A tyrosine on one of the target's strands lay in the middle of the binding site, offering a broad ring between a helix on one side and a charged, polar strand surface on the other. The target was a MarR family winged helix-turn-helix transcriptional regulator from Hyphomicrobiales, and its partner was a helical minibinder of 77 residues.

Target sequence: MTEWLRMKNYEFNDDLYEAPGHLIRRLQQAAVSIFMAETATAGLDLTPVQFGALSMTRHHAGIDQVTLAGLIAYDKATIGEVVSRLVEKGLLVRKVSQVDRRSRELYITDKGLHLLQEIAPSVQRVQDQLLAVLSEGERVQFLDLLKKVTESVNDKSRAPLRAFDKRG

Starting binder: QKLSKKYKFDALVTILSYIKTMSKEKGYSNEEILEIVKEAFPSVDEKLIKSAFEYFKKNKDKFDNESIKEFAKEILK

Every structure and ranking here was computed, and no affinity was measured. That central tyrosine, the target's Tyr107, met the binder's Tyr18, Met22 and Ile36. Each step edited the incumbent, the best binder so far, and was judged against it.

The first step, Glu66 to Lys, left the ranking about the same and was not kept. Neither side chain, on the binder's fourth helix, held a contact with the target, which probably explains why reversing the charge mattered so little.

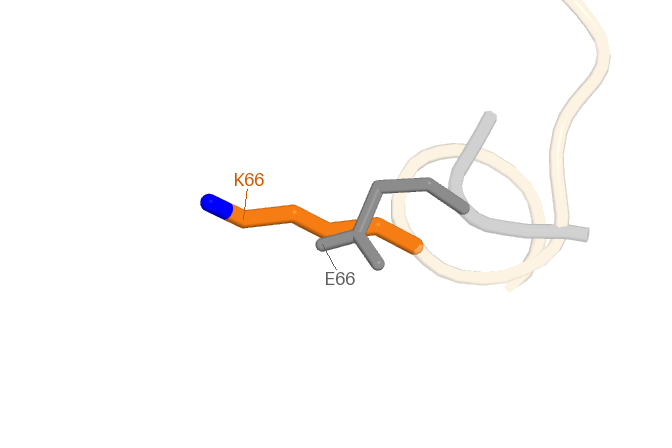
Glu66 to Lys, with no target residue near enough to draw; close-ups show old side chains in gray, new ones in orange and target residues in blue. Dashes in these pictures mark polar contacts in a single prediction; the text follows the consensus of the predictions, so the two can differ.

Asp10 to Leu with Ser43 to Asp ranked far worse, and no reliable pose emerged. Asp10, on the first helix, had hydrogen-bonded to target Gln117, which a leucine side chain cannot do. Loop residue Ser43 had bonded to target Asp110, where another aspartate might be repelled. Either edit could have been responsible.

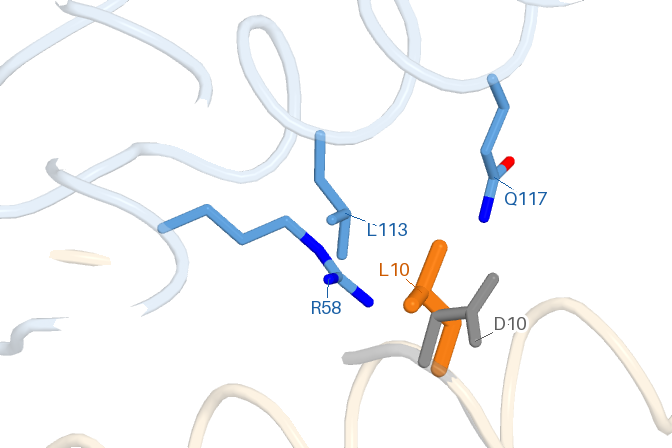
Asp10 to Leu, overlaid beside target Arg58, Leu113 and Gln117.

Ala52 to Met with Lys57 to Glu was favored by the calculation, and the pair entered the incumbent. Both positions lay on the third helix, without steady target contacts before or after. Elsewhere, binder Asp10 gained a salt bridge to target Arg58, while Ser43 lost its backbone bond to target Asp110. Any benefit was presumably indirect.

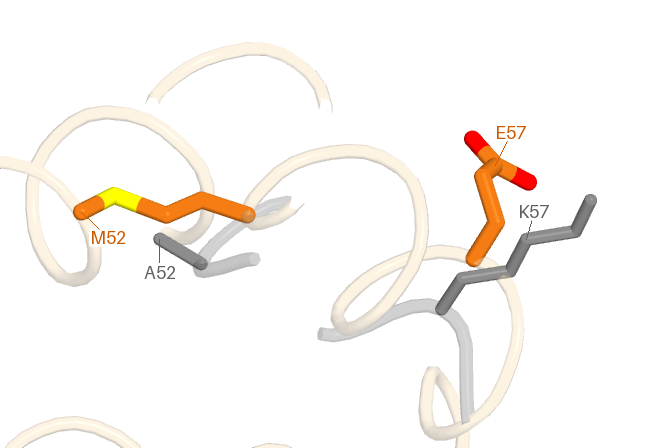
Ala52 to Met and Lys57 to Glu, with no target residue in drawing range.

With Tyr7 to Phe and Thr21 to Val, the modelled interaction got stronger, and both first-helix edits were carried forward. Tyr7 had hydrogen-bonded to the backbone of target Asp110 while resting on Leu113, His114 and Gln117. Phenylalanine gave up that bond and packed against all these residues, suggesting that the ring mattered more than the hydroxyl. Val21 only grazed target Ala61, where threonine had packed, and Ser43 lost its remaining bond to Asp110. Neither edit could claim sole credit.

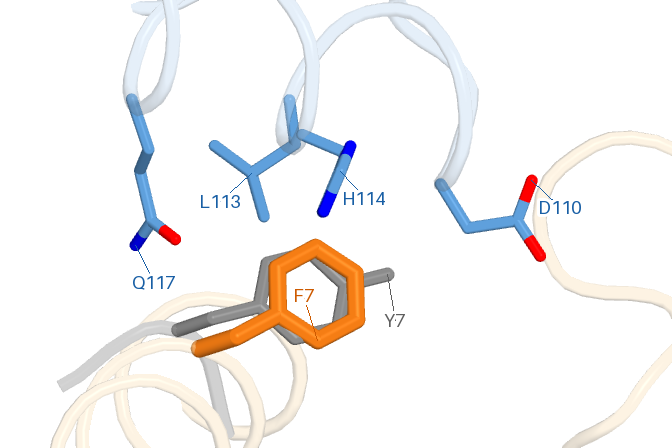
Tyr7 to Phe among target Asp110, Leu113, His114 and Gln117.

Tyr28 to Phe with Glu32 to Arg was strongly disfavored. Tyr28, in a binder loop, had hydrogen-bonded to target Glu105 and the backbone of Gln98; phenylalanine lay against Glu105 and Tyr107 without those bonds. On the second helix, Arg32 traded glutamate's bond to Gln98 for a salt bridge to Glu105 and a bond to the backbone of target Val96. Binder Lys26 lost its hold on target Gly62. The new bonds apparently did not repay the losses.

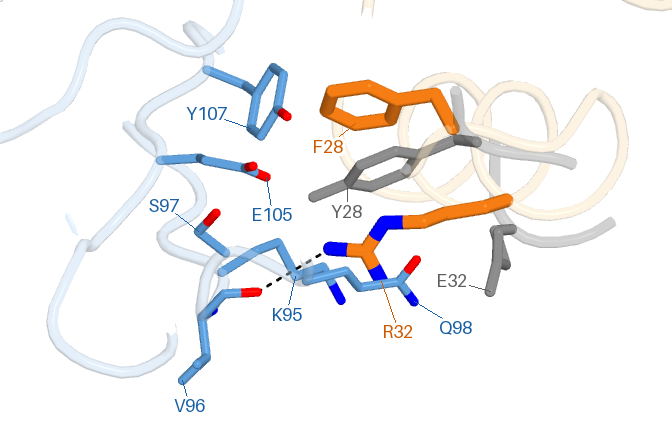
Tyr28 to Phe and Glu32 to Arg near target Val96, Gln98, Glu105 and Tyr107.

Thr14 to Leu with Ser43 to Asn ranked far worse, and the binder adopted a different pose. Thr14, on the first helix, had brushed target Ile108 and Leu113, whereas leucine settled against target Met36 and Ala37. Asn43 lost serine's faint touch on target Asp110. The larger leucine may not have fitted the original site.

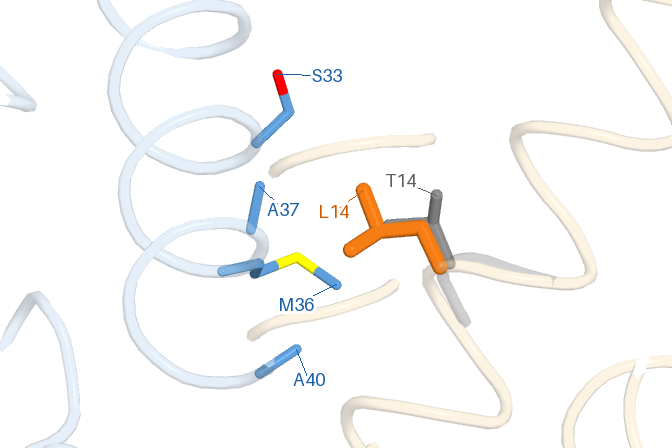
Thr14 to Leu, overlaid near target Ser33, Met36, Ala37 and Ala40.

Asn30 to Lys made no appreciable difference to the ranking, so the incumbent stood. This second-helix position had no lasting target contact with either side chain.

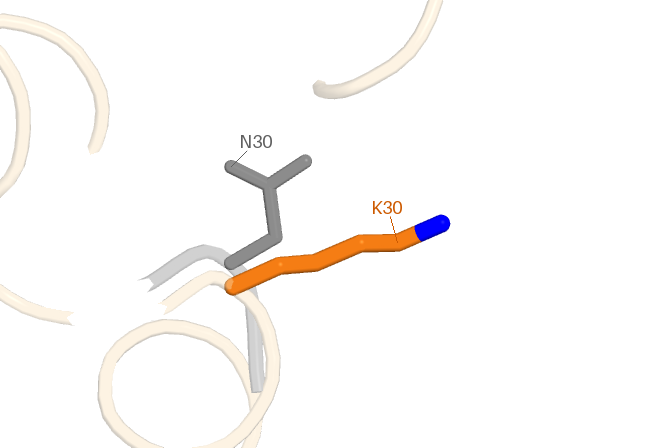
Asn30 to Lys, with no target residue close enough to show.

The calculation heavily disfavored Ala11 to Val with Tyr28 to Lys, finding no dependable pose. Ala11, on the first helix, had only just reached target Leu113, and branching there may have crowded the interface. Lysine, although opposite in charge to target Glu105, could not supply the ring that Tyr28 had laid against it and Gln98.

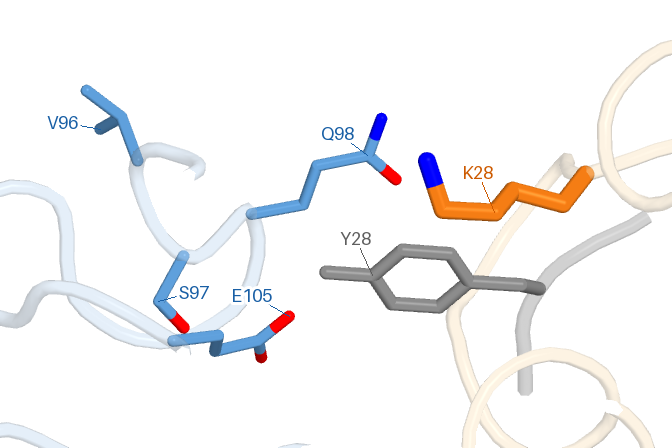
Tyr28 to Lys beside target Val96, Ser97, Gln98 and Glu105.

Val21 to Ile ranked level with the incumbent and was set aside. Both side chains merely skimmed target Ala61, so the extra carbon seemed to find nothing to fill.

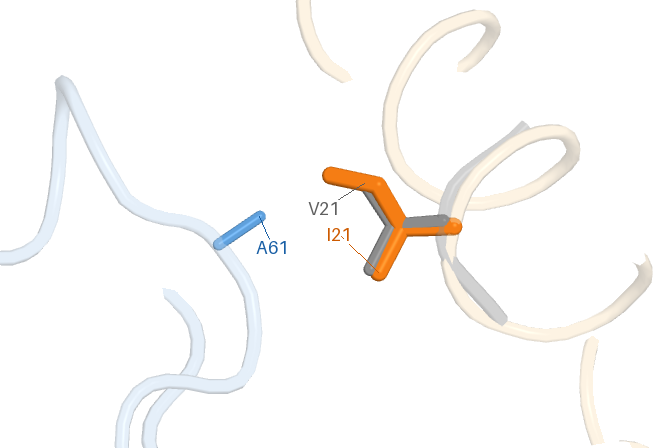
Val21 to Ile next to target Ala61.

Tyr28 to Arg with Glu32 to Ser weakened the modelled interaction. Neither new residue held the target, so their predecessors' bonds to Gln98 and Glu105 disappeared. The pose shifted: the binder's N-terminal residues reached target Leu113, His114 and Gln117, while Phe7 left Asp110 and His114. Again, a positive charge at position 28 did not appear to replace tyrosine.

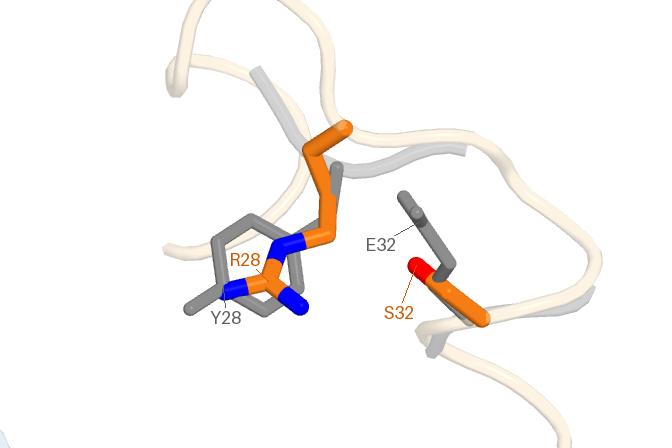
Tyr28 to Arg and Glu32 to Ser, overlaid, with no target residue near enough to draw.

Asp10 to Glu with Ala40 to Ile ranked worse. Glutamate kept the salt bridge to target Arg58 but dropped the bond to Gln117. At the end of the second helix, Ile40 preserved alanine's backbone bond to target Asp110 and extended its packing from Thr109 to Val93 and Tyr107. However, binder Ile36 left Tyr107, Lys26 lost its salt bridge to target Glu105, and Tyr28 lost its bond to the Gln98 backbone. The added bulk may have displaced useful neighbors.

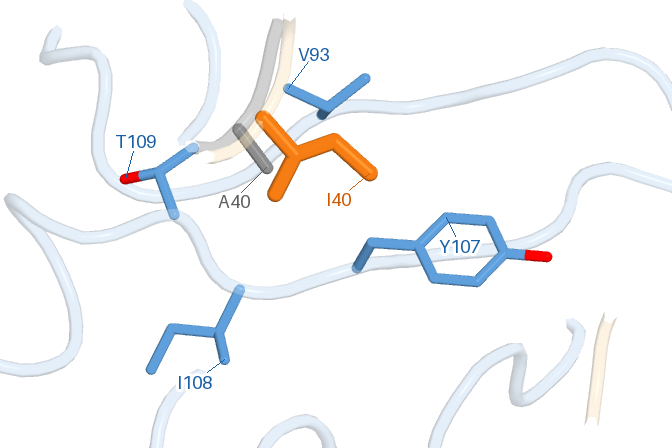
Ala40 to Ile by target Val93, Tyr107, Ile108 and Thr109.

Phe7 to Tyr with Pro42 to Lys was disfavored. Tyrosine recovered its bond to the backbone of target Asp110 but stopped packing on that residue. Loop residue Lys42 bonded to Asp110 through its own backbone, where proline had made only slight contact. The added hydrogen bonds did not explain the decline, though losing proline's rigidity might have contributed.

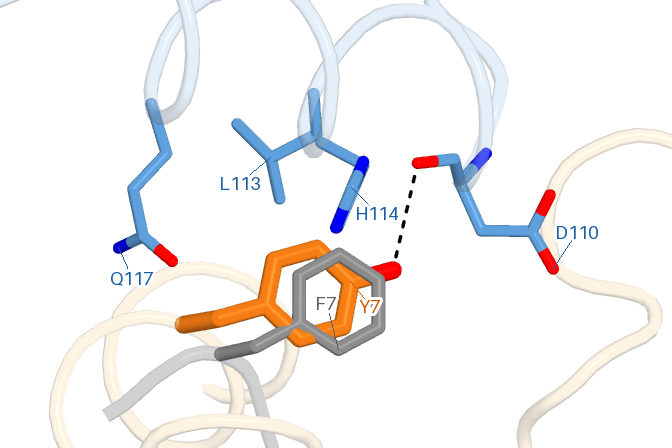
Phe7 to Tyr among target Asp110, Leu113, His114 and Gln117.

The modelled interaction grew weaker with Glu32 to Ala and Phe41 to His. Alanine could not keep the hydrogen bond to target Gln98. Phe41, in the loop after the second helix, had covered target Thr109, Asp110 and Leu113; histidine bonded to Asp110 and the Ile108 backbone but let go of Leu113. Nonpolar coverage may have been worth more here than new polar bonds.

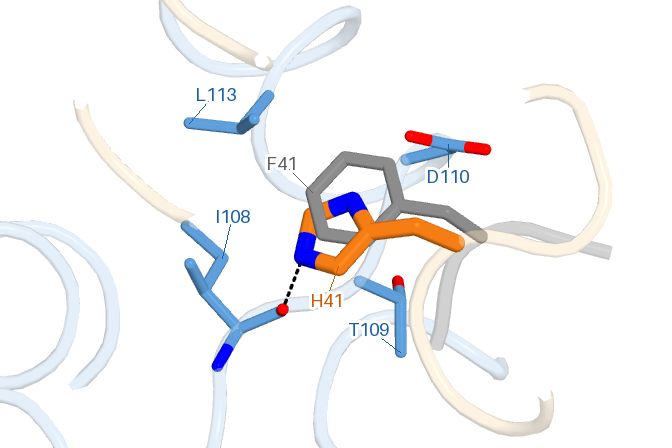
Phe41 to His against target Ile108, Thr109, Asp110 and Leu113.

Asp10 to Val with Phe41 to Asn ranked far worse, with no trustworthy pose. Valine could not reproduce aspartate's links to target Arg58 and Gln117, and asparagine lacked the ring that had covered Leu113. Either loss might have sufficed.

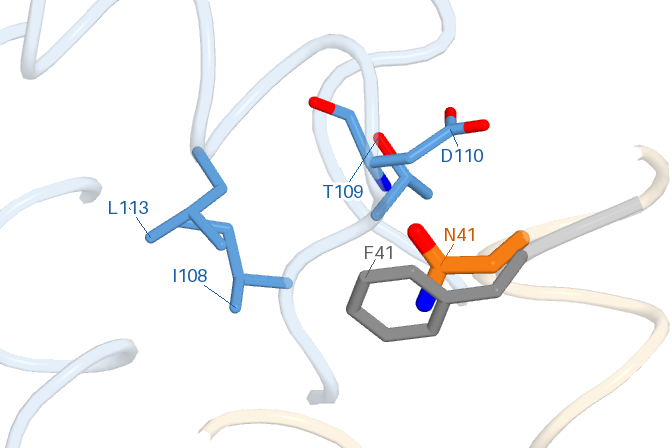
Phe41 to Asn, overlaid beside target Ile108, Thr109, Asp110 and Leu113.

Ala11 to Pro with Phe41 to Lys fell far below the incumbent, and the binder found no convincing placement. Proline could have disrupted the first helix beside target Leu113, while lysine put a flexible, charged chain where the ring had lain on Thr109, Asp110 and Leu113.

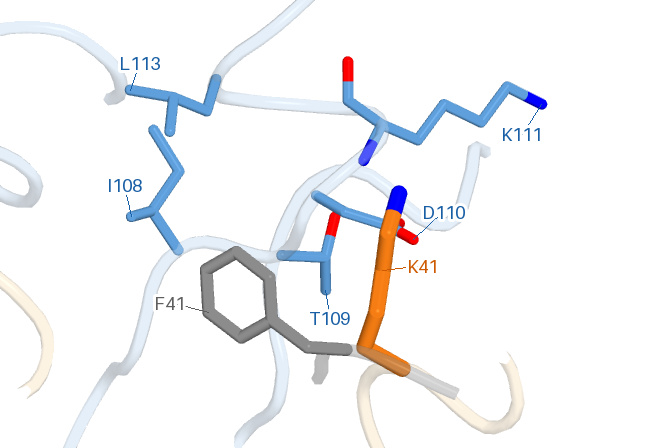
Phe41 to Lys, overlaid near target Thr109, Asp110, Lys111 and Leu113.

Ile33 to Thr ranked better and became part of the incumbent. Neither residue at this second-helix position contacted the target steadily. Binder Val21 now packed on target Ala61 and Met22 on Lys95, while Lys26 slipped off Gly62. A small adjustment between the binder's helices was a plausible cause.

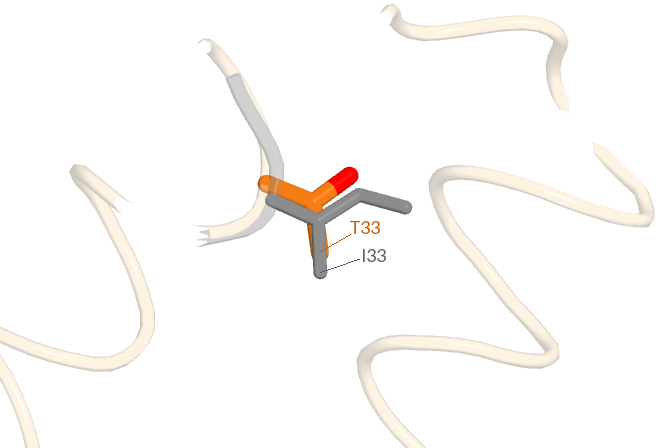
Ile33 to Thr, with no target residue within drawing distance.

Thr14 to Ile with Val37 to Ala was sharply disfavored, leaving no credible pose. Thr14 had by now been resting on target Leu113, and isoleucine, like leucine earlier, may have been too large. Val37, on the second helix, had no steady target contact, but shrinking it could have loosened the binder's fold.

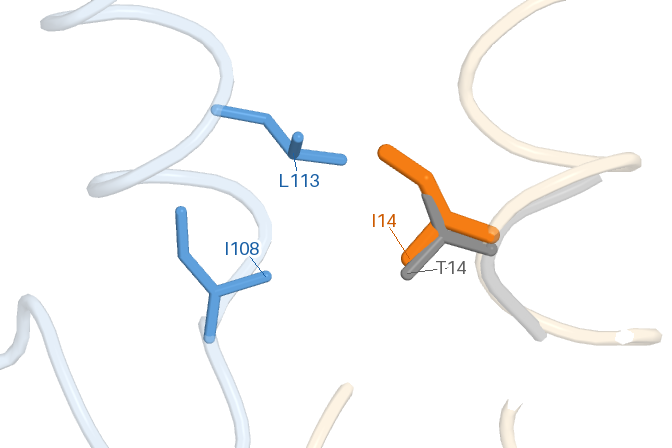
Thr14 to Ile, overlaid near target Ile108 and Leu113.

Tyr18 to Ala with Lys50 to Asp made the modelled interaction weaker. From the first helix, Tyr18 had spanned target Ala61 and Tyr107 and hydrogen-bonded to the Ile108 backbone; alanine scarcely reached Ala61. Binder Val21, Met22 and Tyr28 also lost packing. Position 50, on the third helix, stayed clear of the target, making the missing tyrosine the likelier cause.

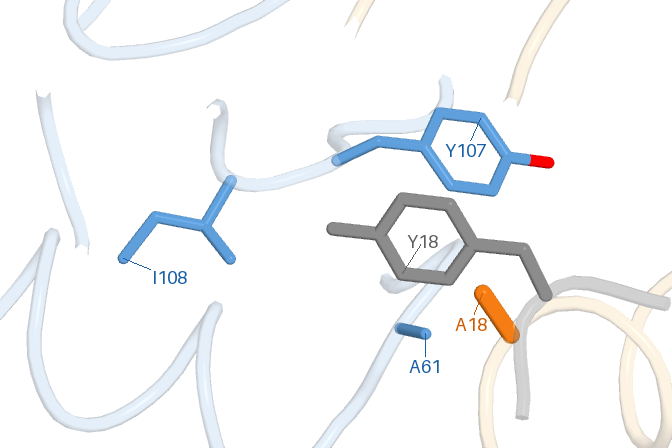
Tyr18 to Ala facing target Ala61, Tyr107 and Ile108.

The best design overall carried Tyr7 to Phe, Thr21 to Val, Ile33 to Thr, Ala52 to Met and Lys57 to Glu. It ranked far better than the start, with a confidently predicted interface.

Final binder: QKLSKKFKFDALVTILSYIKVMSKEKGYSNEETLEIVKEAFPSVDEKLIKSMFEYFEKNKDKFDNESIKEFAKEILK

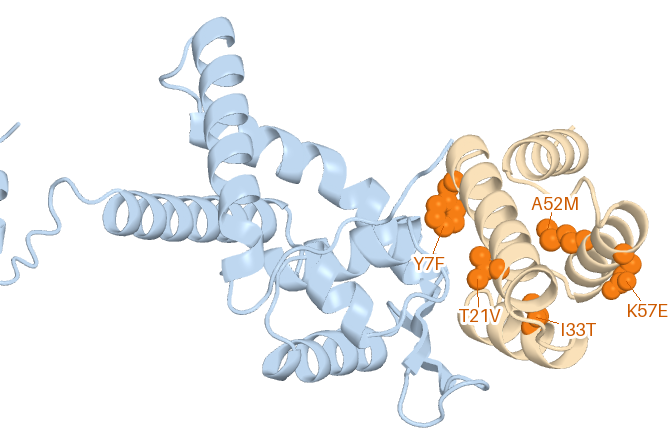
The final complex, with the target in pale blue, the binder in pale orange and side chains that differ from the start as orange spheres.

The predictions favored aromatic rings at the binder's main contact points, though paired edits left most individual contributions uncertain. Phe7 and Phe41 covered the target around Asp110 and Leu113. Tyr18 and Tyr28 combined packing with hydrogen bonds, the former to the Ile108 backbone and the latter to Glu105 and the Gln98 backbone. Nonpolar Met22 and Ile36 lay against target Lys95 and Tyr107, and Lys26 paired with target Glu105.

The calculations also favored keeping small residues at binder positions 11, 14 and 40, and acids at 10 and 32, although those acids were not among the final design's contacts. The designs they disfavored included those that enlarged the small residues, stripped the hydroxyl from Tyr28, or exchanged an interface ring for a small, polar or charged side chain, even when new contacts appeared.